The target is the chemotaxis protein CheW from Opitutae.

Target sequence: MSSQISQSGDTDSSPSIAGKFLTFLLGSESYGIEVPSIREIIRMQQITPVPKMPEHVRGVINLRGKVIPVIDLRIKLDLPSAEATDKTCVIVLDIKSESNESALLGIVVDAVEEVLNIESDQIEPSPTHLWRKLR

Starting binder sequence: GFENLNLNGGKFSEETLKDLADFIRAQGRAQGLSEKEIEKLVKEFKSEKSRKVAKKYKNAEAHIDFAFLFTMFRAQGLSADDALDFLEKFQ

The predicted pose of the binder on its target:
Amino acid sequence: MSSQISQSGDTDSSPSIAGKFLTFLLGSESYGIEVPSIREIIRMQQITPVPKMPEHVRGVINLRGKVIPVIDLRIKLDLPSAEATDKTCVIVLDIKSESNESALLGIVVDAVEEVLNIESDQIEPSPTHLWRKLR
Amino acid sequence: GFENLNLNGGKFSEETLKDLADFIRAQGRAQGLSEKEIEKLVKEFKSEKSRKVAKKYKNAEAHIDFAFLFTMFRAQGLSADDALDFLEKFQ
């Protein structure tokens, strides 16, 4: 846009854009993760179990030589969990540290939905910065 | 600071710390780390910074999560400081 026409009035009367999110389901609830944090999405059956871990720790995956821990958000958040279906996925997150190093973490979700621009009033306050509950 | 975490109802034991260190050794070996790298992990896990972060993890299950994720992030190549910074926020 060659000219800046926005005025303070526009920002006063509407919610700001919180960002571009991939939306996903945990049970009947919708959540979102900012797209820049997503490395990829893979099928559930690639997870290697780790013995003697808490139930929400599903195991590890090997992604091009990197071993990535996988947690089950449904279990961690004490949500209803169901057996895996053909829609069950692992979202692999790439979270940057303050020194710009990457932490890779997989999360199990019931289904991936879509990529949306999400406004700040559509996001509930989050106990973490990794995922947001929508609506 | 807290030398050892509140792993047993507000008290901790040397036995619990040994169990977490042994867990880190097992996970480090599973990731293909050398014994030298593994002992560095154990020392980092016992560091003052690690103890401060681990204070935010309130029970035995949470401390196992902390030790697991710390080991995995270190095996990914994160520095100890960066792994601990992430885990402080993740809790």

All structures and binding effects described here come from computation, and none is an experimental measurement.

Trial 1. What does L78M, in a binder loop, do to the starting design?

Prediction: The edit is expected to enhance affinity. L78 rests against the target's S102 and A103, and methionine keeps both while also reaching I95, probably because its unbranched side chain extends farther. Elsewhere, the binder's M72 picks up target V67 and its E61 loses target H56. This design becomes the current lead.

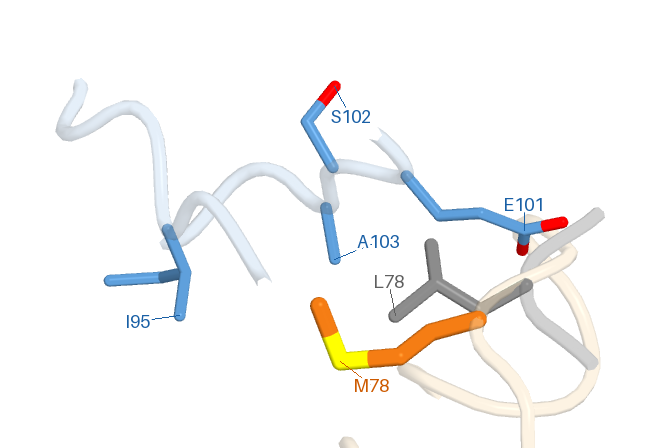
L78M with target residues I95, E101, S102 and A103, showing the old side chain in gray, the new one in orange and the target's residues in blue. Each close-up shows one of several predicted models, with close polar atoms joined by dashes; some don't hold up in repeat predictions, and the text doesn't count them.

Trial 2. How does the current lead respond to E61L and L69R in binder helix 4, together with F86M in helix 5?

Prediction: The variant is predicted to bind far more weakly, and the model cannot place it reliably on the target. In the current lead, E61 lies against target P54, L69 against P69, and F86 against I95 and L130. Bringing a charged arginine to a nonpolar contact is a plausible cause, but the three effects cannot be separated. None of the edits is kept.

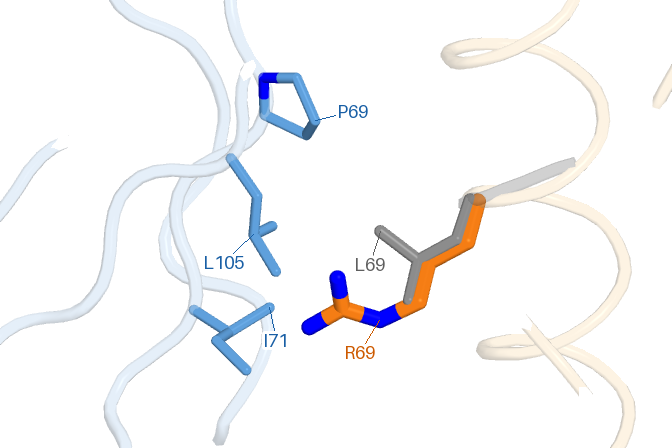
L69R near target P69, I71 and L105, with the variant laid onto the earlier design's pose.

Trial 3. What happens with F86I alone?

Prediction: The swap is predicted to be tolerated, with little change in affinity. Isoleucine keeps the contact with target I95 and trades L130 for S97. The binder's Q76 gains a hydrogen bond to the backbone of target V67 but leaves A103, while its M78 shifts from I95 to E101. An aromatic ring therefore seems dispensable at position 86, but with no clear gain the current lead retains F86.

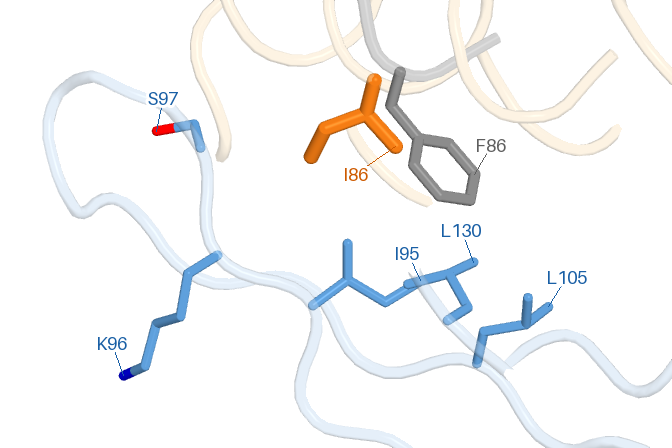
F86I among target residues I95, K96, S97, L105 and L130.

Trial 4. Where do D65K, F68G and D82I take the binder?

Prediction: Together they are expected to reduce affinity sharply, leaving no dependable model of the complex. The binder's D65 hydrogen-bonds to target H56 and forms a salt bridge with K76, which a lysine would instead repel. F68 covers target V50, M53, V57 and P69, and glycine has no side chain to replace it. D82 hydrogen-bonds to target S97 and S99, as an isoleucine side chain cannot. Any of these losses could matter, and all three edits are dropped.

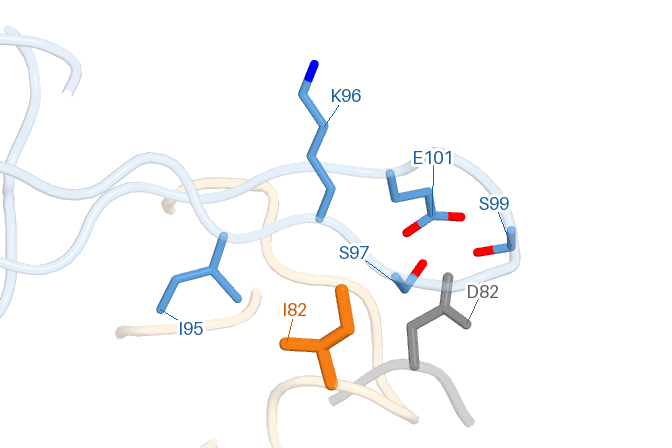
D82I beside target I95, K96, S97, S99 and E101.

Trial 5. What if three binder phenylalanines become leucines, through F68L, F86L and F90L?

Prediction: This set is predicted to be severely damaging, and no convincing bound arrangement emerges. Besides the contacts of F68 and F86, it disturbs those of F90, which lies against target I71, K76, L105, L130 and W131. Leucine is hydrophobic but smaller, so it may leave these surfaces poorly filled. Since position 86 accepts isoleucine, suspicion falls more on 68 and 90, although neither is tested alone. The current lead stands.

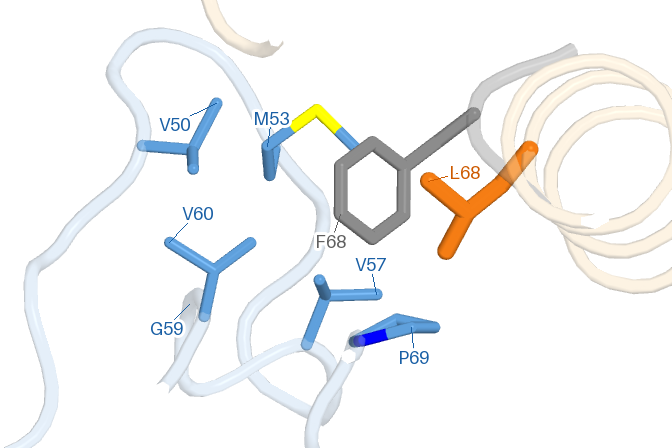
F68L with target residues V50, M53, V57, G59, V60 and P69.

Trial 6. How does M72R fare when paired with F90Y?

Prediction: A much weaker binder is predicted, with no trustworthy position on the target. The binder's M72 touches target V67 and P69, a nonpolar surface that offers arginine no counter-charge. Tyrosine preserves the ring of F90 but adds a hydroxyl, which needs both room and a hydrogen-bond partner. Either addition of polarity could be responsible, and neither is carried forward.

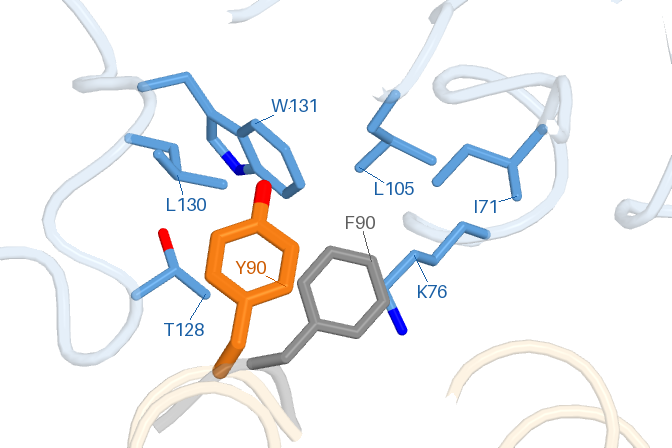
F90Y near target I71, K76, L105, L130 and W131, with the variant laid onto the earlier design's pose.

Trial 7. What comes of M72F, along with G77S and M78I in the following binder loop?

Prediction: Affinity is expected to fall steeply, and the binding geometry becomes uncertain. M72 lies on target V67 and P69, M78 reaches I95, S102 and A103, and G77 only grazes E101. A rigid ring and a branched side chain may fit less well than the two flexible methionines, while losing glycine may strain the loop. The current lead is unchanged.

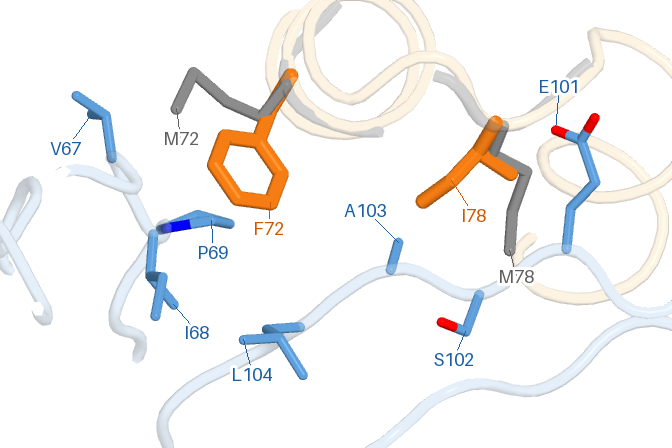
M72F and M78I near target V67, P69, S102 and A103, with the variant laid onto the earlier design's pose.

Trial 8. What is the effect of G28A in binder helix 1 combined with L69M in helix 4?

Prediction: The pair is predicted to be advantageous. Position 28 has no lasting contact with the target before or after, and methionine at 69 meets target P69 just as leucine does, so the contacts do not explain the gain. Alanine may steady the helix, or methionine may fit the surface more closely. Both edits enter the current lead.

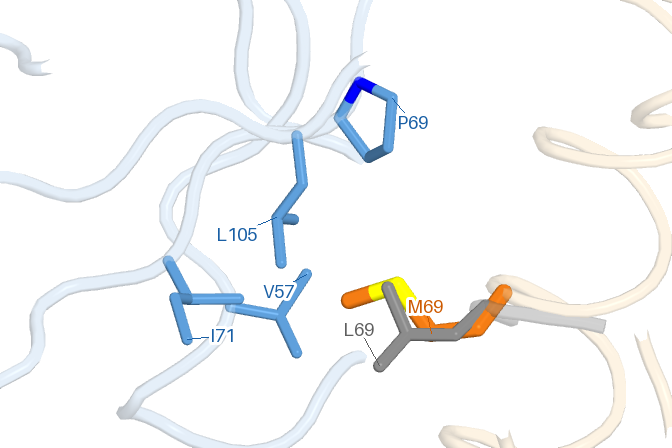
L69M with target residues V57, P69, I71 and L105.

Trial 9. How do M72S and F73V in binder helix 4 work out alongside K89E in helix 5?

Prediction: The variant is predicted to bind much more weakly. S72 still touches target P69 and V73 still touches A103, but both side chains are considerably smaller. The binder's M78 also loses target A103, and its F90 loses L105. E89 forms a hydrogen bond to target H129, whereas K89 only brushes P127 and T128. The new bond apparently cannot make up for thinner hydrophobic packing, and the edits are discarded.

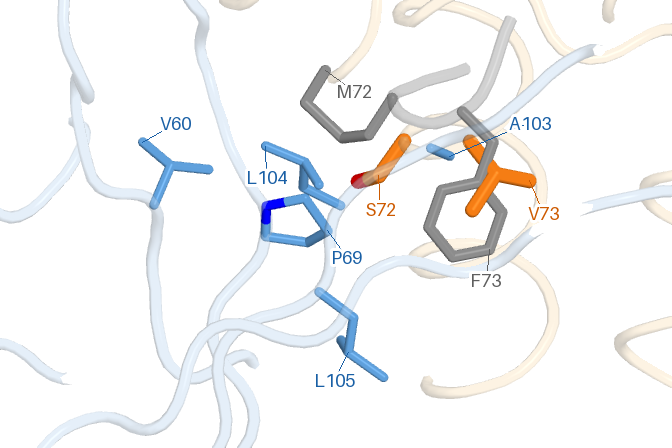
F73V and M72S near target V60, P69, A103, L104 and L105.

Trial 10. What follows from N6D, in an early binder loop, plus E61D?

Prediction: Affinity is expected to stay about the same. Neither residue at position 6 makes a persistent contact with the target. Aspartate at 61 keeps glutamate's charge and its contact with target P54, suggesting that the extra length is unnecessary. The current lead takes up neither edit.

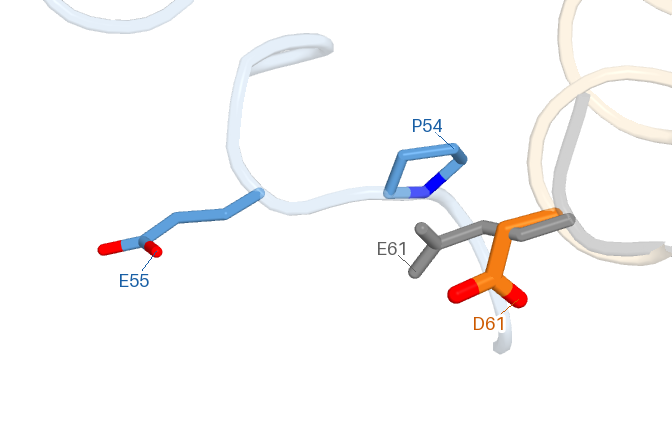
E61D beside target P54 and E55.

Trial 11. How does the binder handle I64V, Q76N and F86M?

Prediction: The combination is predicted to be highly damaging, and the model finds no reliable way to seat the binder. I64 touches target M53, and F86 touches I95 and L130. Q76 lies against target K66, A103 and L104 and hydrogen-bonds to the L104 backbone. Valine and asparagine are each a carbon shorter than the residues they replace and may fall short of these partners, though F86M could also contribute. All three are set aside.

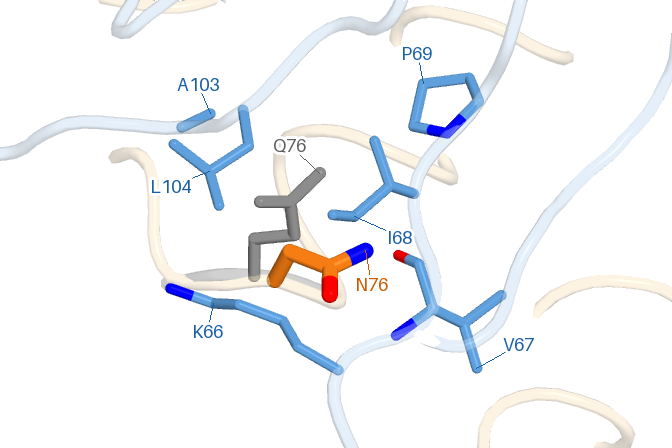
Q76N near target K66, V67, A103 and L104, with the variant laid onto the earlier design's pose.

Trial 12. What do Q76I, M78F and F86V do together?

Prediction: They are expected to reduce affinity greatly, with no credible bound structure. Isoleucine at binder position 76 cannot make glutamine's hydrogen bond to the target L104 backbone. Phenylalanine may crowd the space that M78 occupies by target I95, S102 and A103, and valine offers I95 and L130 less surface than F86 does. The individual costs are unknown, and the current lead remains.

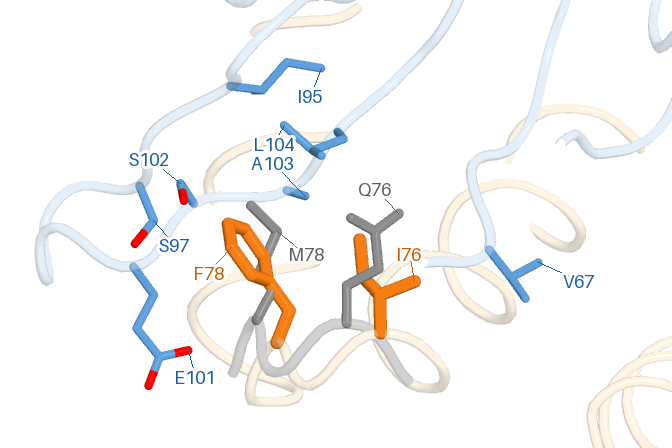
Q76I and M78F among target V67, I95, E101, S102, A103 and L104.

Trial 13. What happens when E61D is joined by T71M, also in binder helix 4?

Prediction: These edits are predicted to be tolerated, without a clear benefit. D61 again touches target P54, and position 71 has no stable target contact as either threonine or methionine. The binder's M72 gains target I68 while its F68 loses P69, shifts that may roughly cancel. Neither edit is adopted.

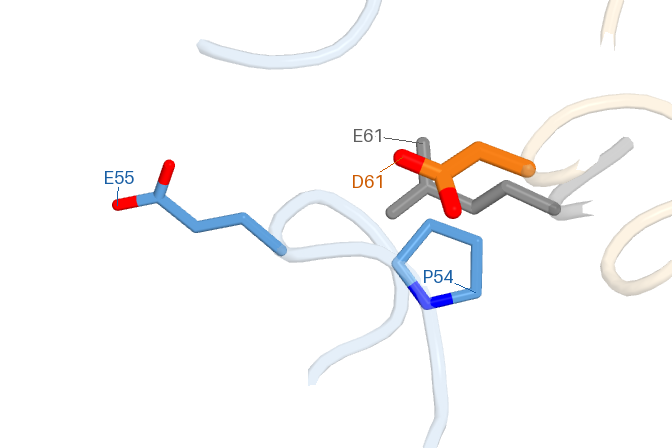
E61D with target residues P54 and E55.

Trial 14. And if E61D comes with L41F in binder helix 2 and A83V in helix 5?

Prediction: This design is predicted to bind more tightly. D61 keeps target P54, and positions 41 and 83 make no sustained target contact before or after, but the binder's F73 now reaches target L105. Because E61D appears in two neutral variants, the larger side chains at 41 and 83 are the likelier source, perhaps by adjusting how the binder's helices pack. No variant isolates either one. All three edits pass into the current lead.

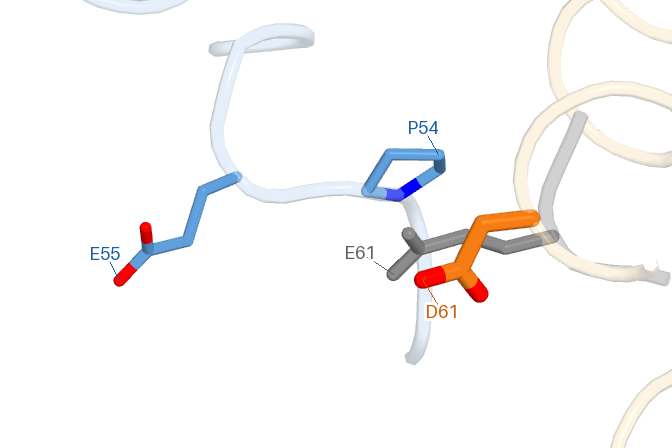
E61D next to target P54 and E55.

Trial 15. What results from F2W, near the binder's N terminus, together with D65Y?

Prediction: Little change in affinity is expected. Tryptophan loses the contact that F2 makes with target K52. Y65 gives up the hydrogen bond to target H56 and instead lies against P54, H56 and V57. The binder's F73 gains target P69, while its D61 loses P54. Added packing seems able to stand in for the hydrogen bond, but the current lead keeps F2 and D65.

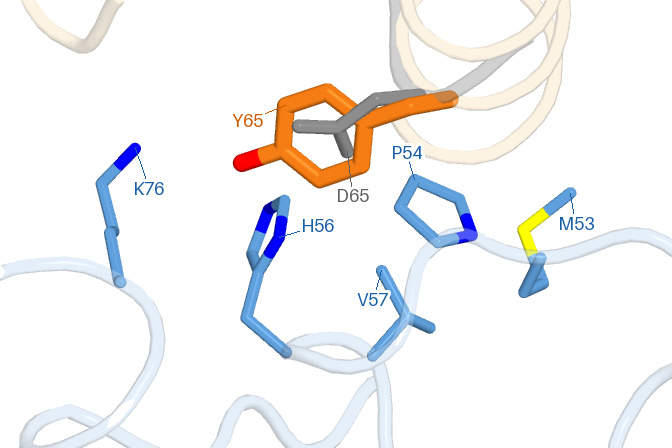
D65Y near target M53, P54, H56, V57 and K76.

Trial 16. How do D82E and F86Y, both in binder helix 5, affect the current lead?

Prediction: The pair is predicted to be strongly damaging. E82 keeps the hydrogen bonds to target S97 and S99, adds one to the S99 backbone, and no longer sits close to the like charge of E101. Y86 still touches target I95 and L130. The losses appear elsewhere: binder F68 leaves target V60, Q76 stops packing against L104, and S79 loses its backbone hydrogen bond to E101. The longer side chains may nudge the binder out of place, and neither is kept.

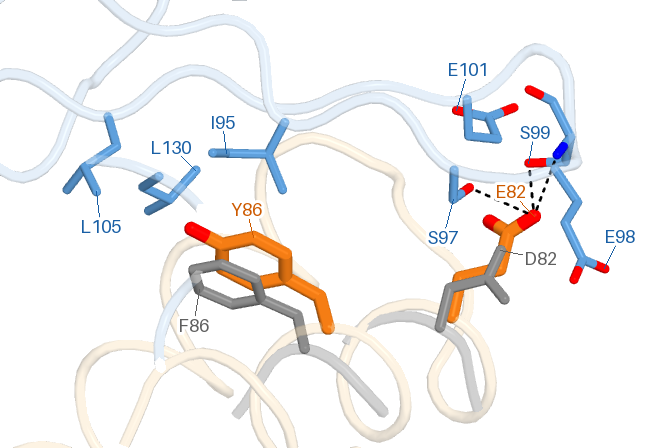
D82E and F86Y with target I95, S97, S99, E101, L105 and L130.

The best design overall is the one from trial 14, carrying G28A, L41F, E61D, L69M, L78M and A83V. It is predicted to bind far more tightly than the starting design, and its interface is modelled with confidence.

Final binder sequence: GFENLNLNGGKFSEETLKDLADFIRAQARAQGLSEKEIEKFVKEFKSEKSRKVAKKYKNADAHIDFAFMFTMFRAQGMSADDVLDFLEKFQ

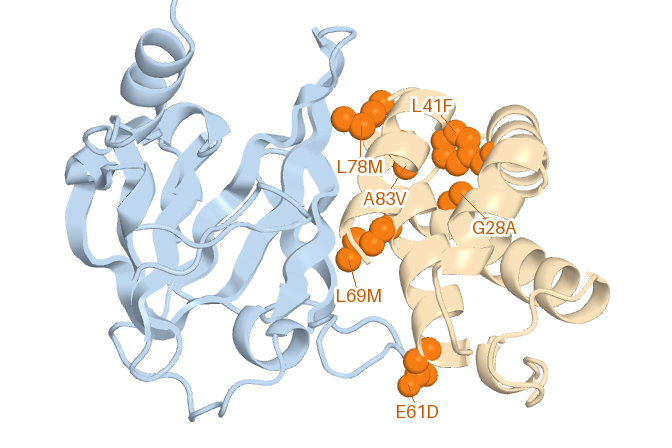
The whole final complex, with the target in pale blue, the binder in pale orange and the side chains that differ from the start as orange spheres.

For this target, the predictions favor broad hydrophobic coverage from binder helices 4 and 5. That means phenylalanine at 68 against target V50, M53, V57, V60 and P69, at 73 against A103 and L105, and at 90 against I71, K76, L105, L130 and W131. Methionines at 69 and 72 suit target P69, and isoleucine at 64 suits M53. Methionine at 78, reaching target I95, is the only gain traced to a single edit. Position 86 accepts phenylalanine or isoleucine beside I95.

Among the polar contacts, the predictions favor keeping binder Q76 for the target L104 backbone, S79 for E101, and D82 for S97 and S99. There is more freedom at 61, with glutamate or aspartate, and at 65, with aspartate or tyrosine. They also favor retaining A28, F41 and V83, which arrive in improved designs without steady target contacts of their own.

The predictions weigh against shrinking several packing residues at once, placing arginine at 69 or 72, adding a hydroxyl to the ring at 86 or 90, and replacing Q76 with a shorter or nonpolar residue. These warnings all come from combined edits, so the cost of any single one remains an inference.